The target was a response regulator receiver from Methanosarcinaceae.

Target sequence: MPEILIVEDNLLNLVIEADLLKSCGYDPKKAKNGFEALEVLSKVKVDLVLMDMELPKMHGLELLQRIKCNPETQGIRVVAVTGHCDPESEQEFLKAGCHAVLSKPINFDLFGAQVKEFLTATNSPG

Starting antibody Fv, numbered sequentially along each chain: VH: QVQLVQSGAEVKKPGASVKVSCKAFGYTSTRQINHWVRQAPGQGLEWVGWILLSSGITRYAQKFQGRVTMTRDTSISTAYMELSRLRSDDTAVYYCARNRLFKPLRSASWGQGTMVTVSS VL: DIQMTQSPSSVSASVGDRVTIACQASQYIGNFLNWYQQRPGKAPQLLIYAANNLQSGVPSRFSGSGSGTDFTLTINSLQPEDFATYYCQQYWISPYTFGGGTKLEIK

Structure prediction before any mutation:
């Protein structure tokens, strides 16, 4: 079973995303900020990070940089989750190392298919 | 950005099957959902289902479950819809429409439509 | 299935008029609501996505509003090319149902 980490500071959104993943057969790890995320990543081998780019205390791009600069975590697929992404921001996230960018609002009906695509696609940044 | 071109009109008898194609030109990423939507003469739009081009995963409206099959050939950027056991109320224009999987609210590209006529 | 009810079913208006079209969902759909324009003999074209976002290339006289169950498409200062049929579609949960349409006719 793939290990998924959700990084989301809004507790309601975090619970909703976790519950959607559970309904799809996953058991996600949760973090409310970048420091919690790094703590989880130090203890658990994670296959996918779903990262809200607008995090308190540590900007999502900084968290991404820390993941990608660490040899033990640099191979982890990171998907940016963002509400107000213009094309320039999307390009910035992809260039910085995100595997894909998922627009908010999250479509509950499609989320399972979206996550499965992140886990099974090999070389196709979105 | 992407242009969708559908196969030509079909005339079928009740009980037959029809297979409609939808080929993309331009942006051809496989991380797209191809929707099929139909419109009976003088009527509104009815969603039939979708296929994710990368994996072939499908979702069908319940009323078509068991009669519709959606497939794709990613090497030629083409999606297909096959509808079996045709009846006269399947007479409609069948449209394809595509959106990016990760931006699903933006169904920005539509094919020109394929008229399927079912008559005895 | 989520039922989408559009009103009115038709409207007659003149060039320059302001027209408002309503769409009501049978249950909560958040802002997962698109508006389409369909000219006779043509495929639908996306006008508004996620209730109130204007699709690229669509004139600013079109606007969308609402959330939850009640949504509105507004066309300010109608132009001759705006006489068409308009559909709402929910994208909350499959089947992604459409409203019955609103035919906008020249008066």
């Amino acid at each position: 079973m793939p290990e998924i980490l959700i990084v989301e500071d809004n507790l309601l959104n975090l619970v909703i995303e976790a519950d959607l993943l559970k309904s799809c057969g996953y058991d996600p790890k949760k973090a409310k900020n970048g420091f919690e995320a790094l703590e989880v990543l130090s203890k658990v081998k994670v296959d996918l990070v779903l990262m809200d780019m607008e995090l308190p205390k540590m900007h999502g791009l900084e968290l991404l940089q820390r993941i990608k600069c660490n040899p033990e975590t640099q191979g982890i697929r990171v998907v940016a989750v963002t509400g107000h992404c213009d094309p320039e921001s999307e390009q910035e996230f992809l260039k910085a190392g995100c595997h894909a960018v998922l627009s908010k609002p999250i479509n509950f009906d499609l989320f399972g298919a979206q996550v499965k695509e992140f886990l099974t696609a090999t070389n196709s940044p979105g | 950005q992407v242009q969708l071109v559908q196969s030509g009109a079909e005339v079928k008898k009740p009980g037959a099957s029809v297979k409609v194609s939808c080929k993309a030109f331009g942006y051809t990423s496989t991380r797209q959902i191809n929707h099929w939507v139909r419109q009976a003469p003088g009527q509104g739009l009815e969603w039939v289902g979708w296929i994710l081009l990368s994996s072939g995963i499908t979702r069908y409206a319940q009323k078509f479950q068991g009669r519709v099959t959606m497939t794709r050939d990613t090497s030629i950027s083409t999606a297909y819809m096959e509808l079996s056991r045709l009846r006269s109320d399947d007479t409609a224009v069948y449209y394809c429409a595509r959106n990016r999987l990760f931006k699903p609210l933006r169904s920005a590209s539509w094919g020109q439509g394929t008229m399927v006529t079912v008559s005895s | 299935d989520i039922q989408m009810t559009q009103s009115p079913s038709s409207v007659s208006a003149s060039v320059g008029d302001r027209v408002t079209i309503a769409c009501q969902a049978s249950q909560y759909i958040g802002n997962f609501l698109n508006w389409y324009q369909q000219r006779p003999g043509k495929a639908p074209q996306l006008l508004i996505y996620a209730a109130n976002n204007l699709q690229s290339g669509v004139p600013s006289r079109f606007s969308g509003s609402g959330s939850g169950t009640d949504f509105t498409l507004t066309i300010n200062s109608l132009q001759p090319e705006d006489f068409a049929t308009y559909y709402c579609q929910q994208y909350w949960i499959s089947p992604y149902t459409f409203g019955g349409g609103t035919k906008l006719e020249i008066k």

All structures and outcomes here came from computational prediction, not from an assay.

The first mutant, heavy R100N + light W92L, was a predicted loss. Heavy position 100 had no consistent target contact before or after, and light Leu92 rested against target Phe108 as the tryptophan had. The edited sites thus explained little, although heavy Arg31 lost hydrogen bonds to target His99 and Ser124.

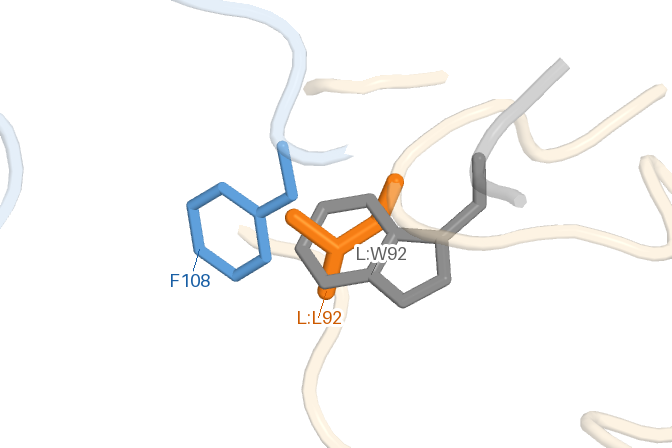
Light W92L is shown beside target Phe108, with the old side chain in gray, the new one in orange and the target in blue. Here and below, any dashes link polar atoms that lie close in one sampled model; the text follows the consensus of the predictions, so the two can differ.

Heavy I57E + K103V with light F32N + Y91S was predicted to strengthen binding and became the parent sequence. In CDR-H3, heavy Lys103 had formed a salt bridge with target Glu90; the compact, nonpolar valine instead packed against target Cys85 and Ser103. Heavy Arg106 also settled against target Cys85, Asp86 and Pro87. Light Asn32 kept the phenylalanine's contact with target Pro105 but not those with Ile106 and Asn107. Light Ser91 retained a backbone hydrogen bond to target Asn107, and heavy position 57 stayed peripheral. A closer fit around target Cys85 may have helped, but no single edit could be credited.

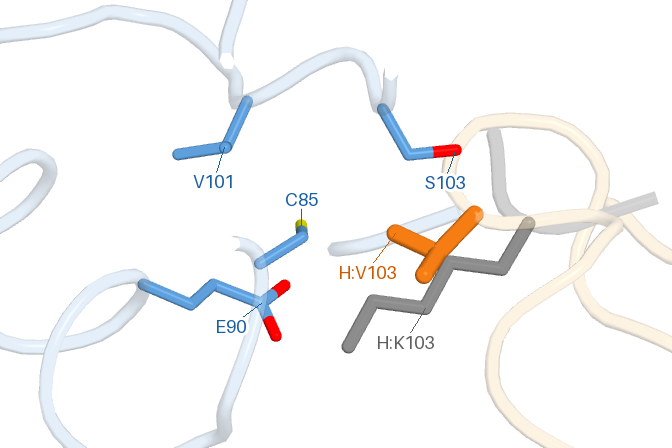
Heavy K103V is shown with target Cys85, Glu90, Val101 and Ser103.

Heavy R31N + R100S with light N31T + W92I gave a poorer predicted binder. The two heavy arginines had formed salt bridges with target Glu117 and Glu90, respectively, which short, neutral side chains could not replace. Light Thr31 gained a hydrogen bond to the backbone of target Lys104, and light Ile92 packed against target Phe108. However, the antibody shifted, and the backbone of heavy Phe102 paired with target Val101 instead of Ser103.

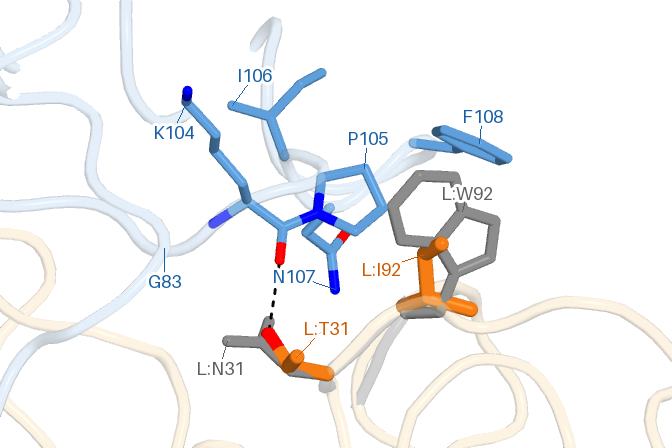
Light W92I + N31T is shown near target Lys104 through Phe108, with the old binder overlaid on the new pose.

A large predicted loss followed from heavy R31Y + R100Q + P104R with light N31F. These edits removed the same two salt-bridging arginines and put a long, charged residue where heavy Pro104 had met target Leu110. The mutant could not be placed reliably on the target, so its contacts were unknown.

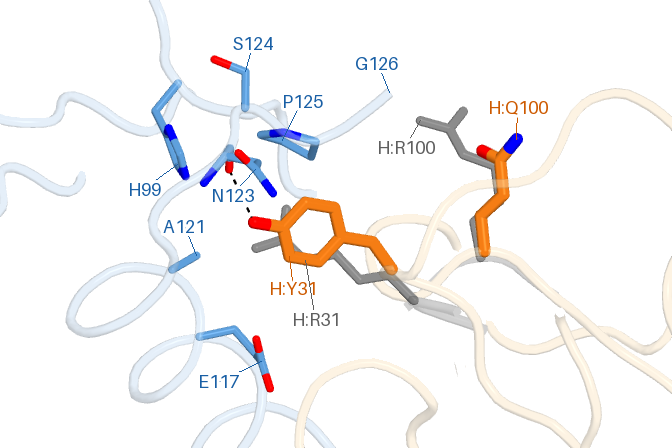
Heavy R31Y + R100Q is shown with target residues including His99, Glu117 and Ser124.

Heavy S54R + F102L was expected to hurt. Heavy Arg54 replaced the serine's hydrogen bond to target Glu117 with a salt bridge. Heavy Phe102 had nestled among target Ala100, Gln114, Glu117, Phe118 and Gly126, whereas leucine packed only against Phe118, while keeping the backbone pairing with Ser103. The lost packing probably outweighed the new charge pair.

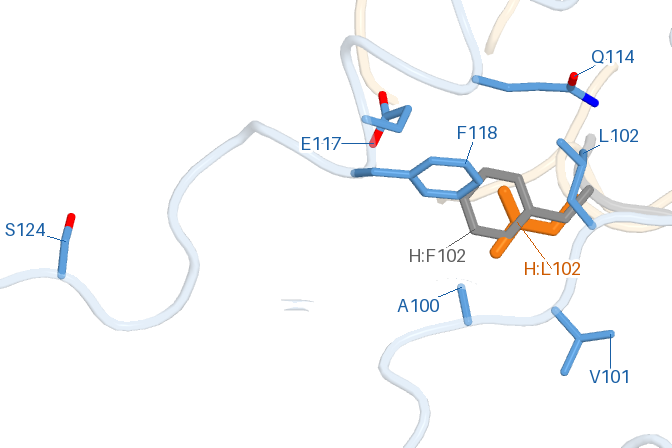
Heavy F102L is shown with target residues including Ala100, Gln114, Glu117 and Phe118.

Heavy F102M + R106Y was predicted to weaken binding. The methionine reached target Leu102 and Phe118 but lacked the ring's packing against Gln114 and Glu117. Heavy Arg106 had lain along target Cys85 through Pro87 and formed a salt bridge with Glu90, while tyrosine found no lasting contact. Either edit could have been responsible.

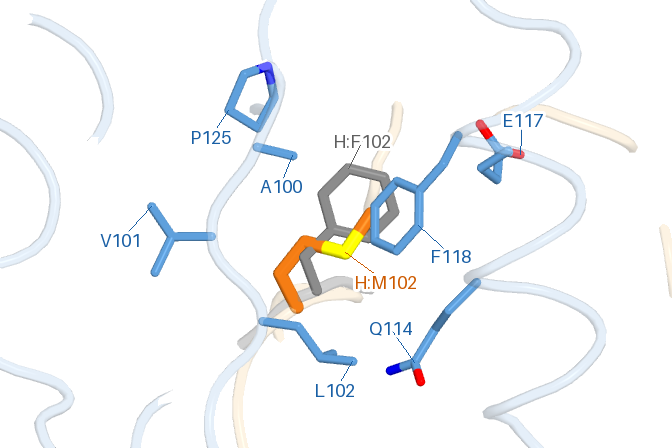
Heavy F102M is shown with target residues including Leu102, Gln114, Glu117 and Phe118.

Heavy E57D + R59S + L101I + L105I was predicted to be damaging. Heavy Asp57 gained a salt bridge to target Lys116, but heavy Ser59 gave up the arginine's bridge to target Asp109. Heavy Ile101 kept its backbone hydrogen bond to target Gln114 without packing against it, and heavy Ile105 lost contact with target Pro105. Isoleucine branches closer to the backbone than leucine and may have fitted this loop less well.

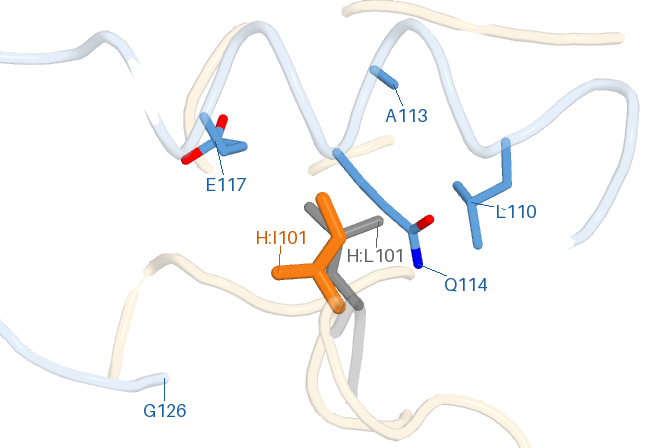
Heavy L101I is shown with target residues including Leu110, Gln114 and Glu117.

Heavy Y27K + R31Y + F102Y + R106E made a much poorer predicted binder, with no dependable placement on the target. Heavy Tyr27 had made no regular contact. The other edits removed the salt bridge to target Glu117, added a hydroxyl to a closely packed ring and put an acid where arginine had paired with target Glu90. Any of these could have contributed.

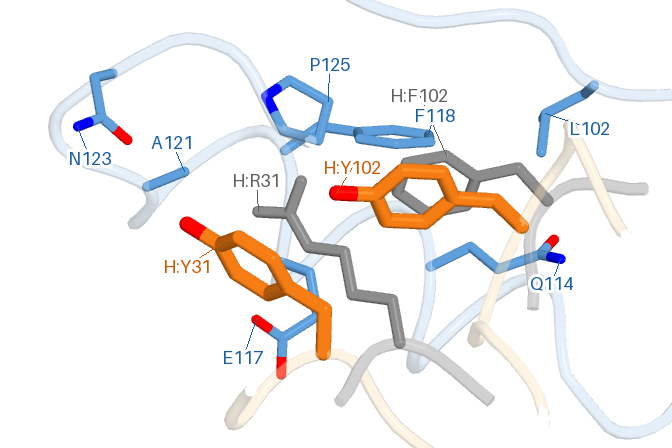
Heavy F102Y + R31Y is shown with target residues including Leu102, Glu117, Phe118 and Ala121.

Heavy S29Y + F102E + P104A with light Y96R was a predicted loss. Heavy Glu102 retained only the contact with target Phe118 and lost the backbone pairing with Ser103, suggesting that a charge suited this partly nonpolar site poorly. Heavy Ala104 merely grazed the target, where proline had packed against target Leu110. Light Arg96 traded hydrogen bonds with target Asn107 and Asp109 for a salt bridge to Asp109. Heavy position 29 made little or no contact in either form.

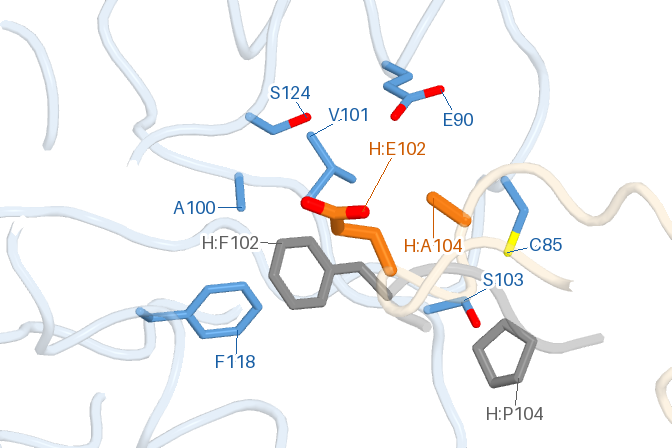
Heavy F102E + P104A is shown with target residues including Cys85, Val101, Ser103 and Phe118.

Light N31T + N53K brought a predicted gain and became the parent sequence. Light Thr31 only brushed target Pro105, as the asparagine had. Light Asn53 had lacked a stable contact, but the longer lysine donated a hydrogen bond to the backbone of target Gly83 and lay against Cys85. Heavy Pro104 also gained packing against target Cys85, Ser103 and Pro105, while heavy Phe102 and Val103 shed some contacts. The lysine's reach was a plausible explanation, though neither edit was tried alone.

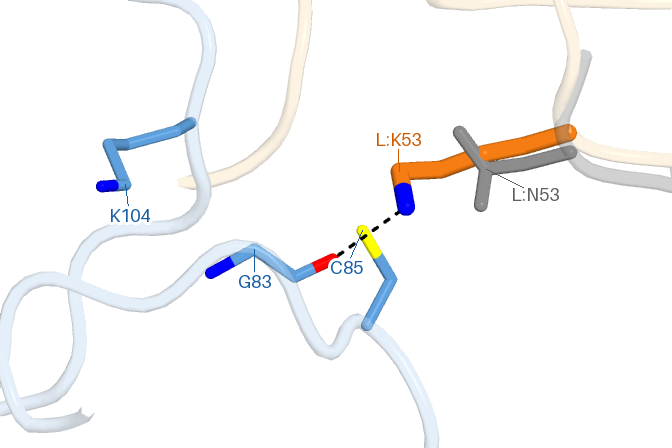
Light N53K is shown with target Gly83, Cys85 and Lys104.

Heavy F102N + P104E with light I93W + S94F was predicted to weaken binding greatly, and no reliable complex emerged. Polar side chains replaced heavy Phe102 and Pro104, which had packed against target residues including Phe118 and Pro105. Bulky rings replaced light Ile93, beside target Phe108, and light Ser94, whose hydroxyl had bonded to target Asp109. Lost packing and crowding were both possible causes.

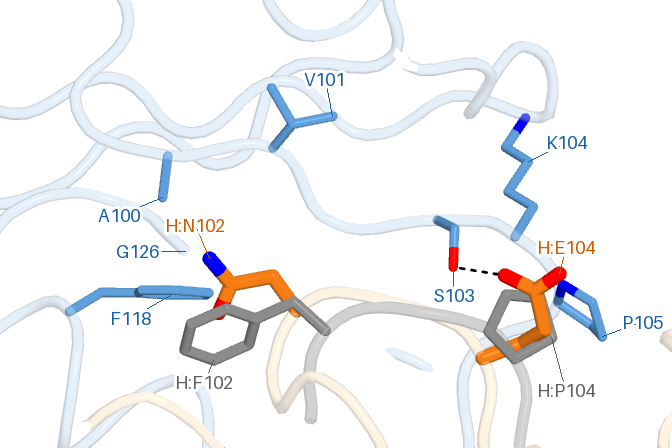
Heavy F102N + P104E is shown with target residues including Ser103, Pro105 and Phe118.

Heavy L101K + light S91D was expected to hurt. Heavy Leu101 had rested on target Gln114 and Glu117, whereas lysine left that helix to bond with the backbone of target Cys85. Heavy Phe102 also lost its pairing with target Ser103, suggesting a rearranged CDR-H3. Light Asp91 preserved the backbone hydrogen bond to target Asn107.

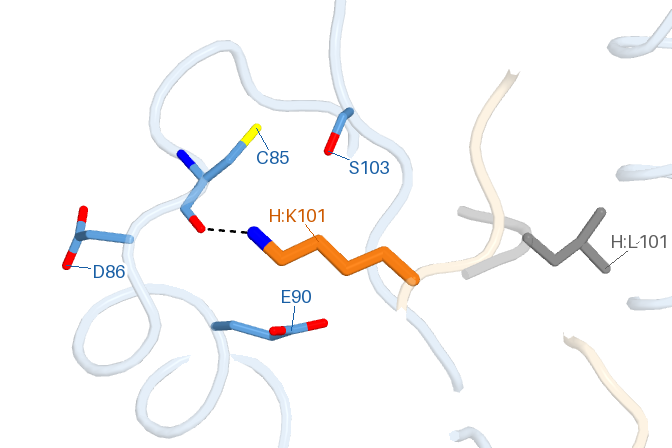
Heavy L101K is shown with target Cys85, Asp86, Glu90 and Ser103, with the old binder overlaid on the new pose.

Heavy R31N + light W92L yielded a poorer predicted binder. Heavy Asn31 lost the arginine's salt bridge to target Glu117 and its hydrogen bond to the Ser124 backbone. Light Leu92 kept its backbone hydrogen bonds but packed only against target Phe108, where the broader tryptophan had also covered Ile106 and Asn107. Both charge and surface coverage may have mattered.

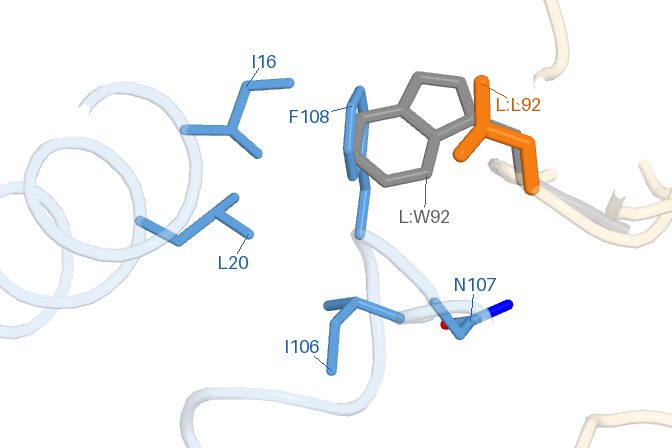
Light W92L is shown with target Ile16, Leu20, Ile106, Asn107 and Phe108.

Heavy N34T + light W92L was predicted to be severely damaging. Light Leu92 again covered less of the target, and light Asn32 lost its hydrogen bond to the backbone of target Ile106, as it had in the previous mutant. Heavy position 34 had no persistent target contact with either side chain, so the contacts did not explain the size of the loss.

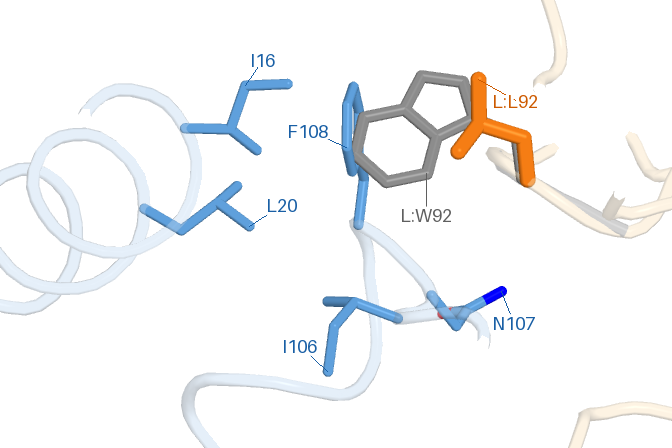
Light W92L is shown near target Ile106 through Phe108, along with Ile16 and Leu20.

The best design carried heavy I57E + K103V and light N31T + F32N + N53K + Y91S. It was a far better predicted binder than the starting antibody, with an interface modelled at moderate confidence.

Final sequence: VH: QVQLVQSGAEVKKPGASVKVSCKAFGYTSTRQINHWVRQAPGQGLEWVGWILLSSGETRYAQKFQGRVTMTRDTSISTAYMELSRLRSDDTAVYYCARNRLFVPLRSASWGQGTMVTVSS VL: DIQMTQSPSSVSASVGDRVTIACQASQYIGTNLNWYQQRPGKAPQLLIYAANKLQSGVPSRFSGSGSGTDFTLTINSLQPEDFATYYCQQSWISPYTFGGGTKLEIK

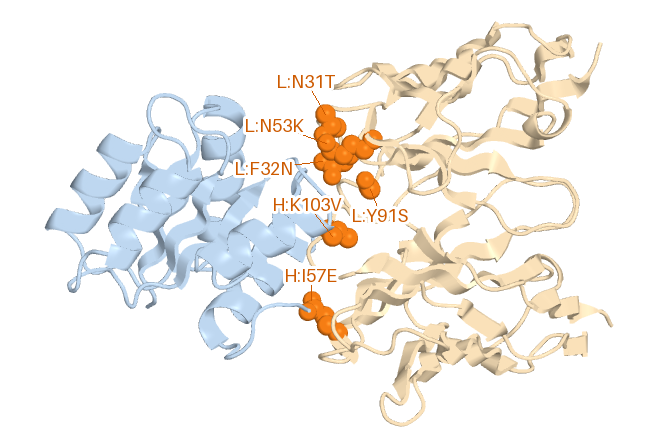
The whole final complex is shown with the target in pale blue, the binder in pale orange and the side chains that differ from the start as orange spheres.

On the heavy chain, the predictions favored a nonpolar CDR-H3 tip: Leu101 against target Gln114 and Glu117, Phe102 against target Leu102 and Phe118 with its backbone paired to Ser103, and Pro104 beside target Cys85 and Pro105. Around it, they favored arginines at heavy 31 and 100, facing target Glu117 and Glu90. On the light chain, they favored a broad aromatic Trp92 across target Ile106 through Phe108, hydroxyl-bearing Ser94 and Tyr96 at target Asp109, and a long hydrogen-bond donor, Lys53, reaching target Gly83. They argued against replacing heavy Phe102 or Arg31, shrinking light Trp92, or introducing charge at heavy 101, 102 or 104. Because every mutant combined edits, each of these preferences remained an inference.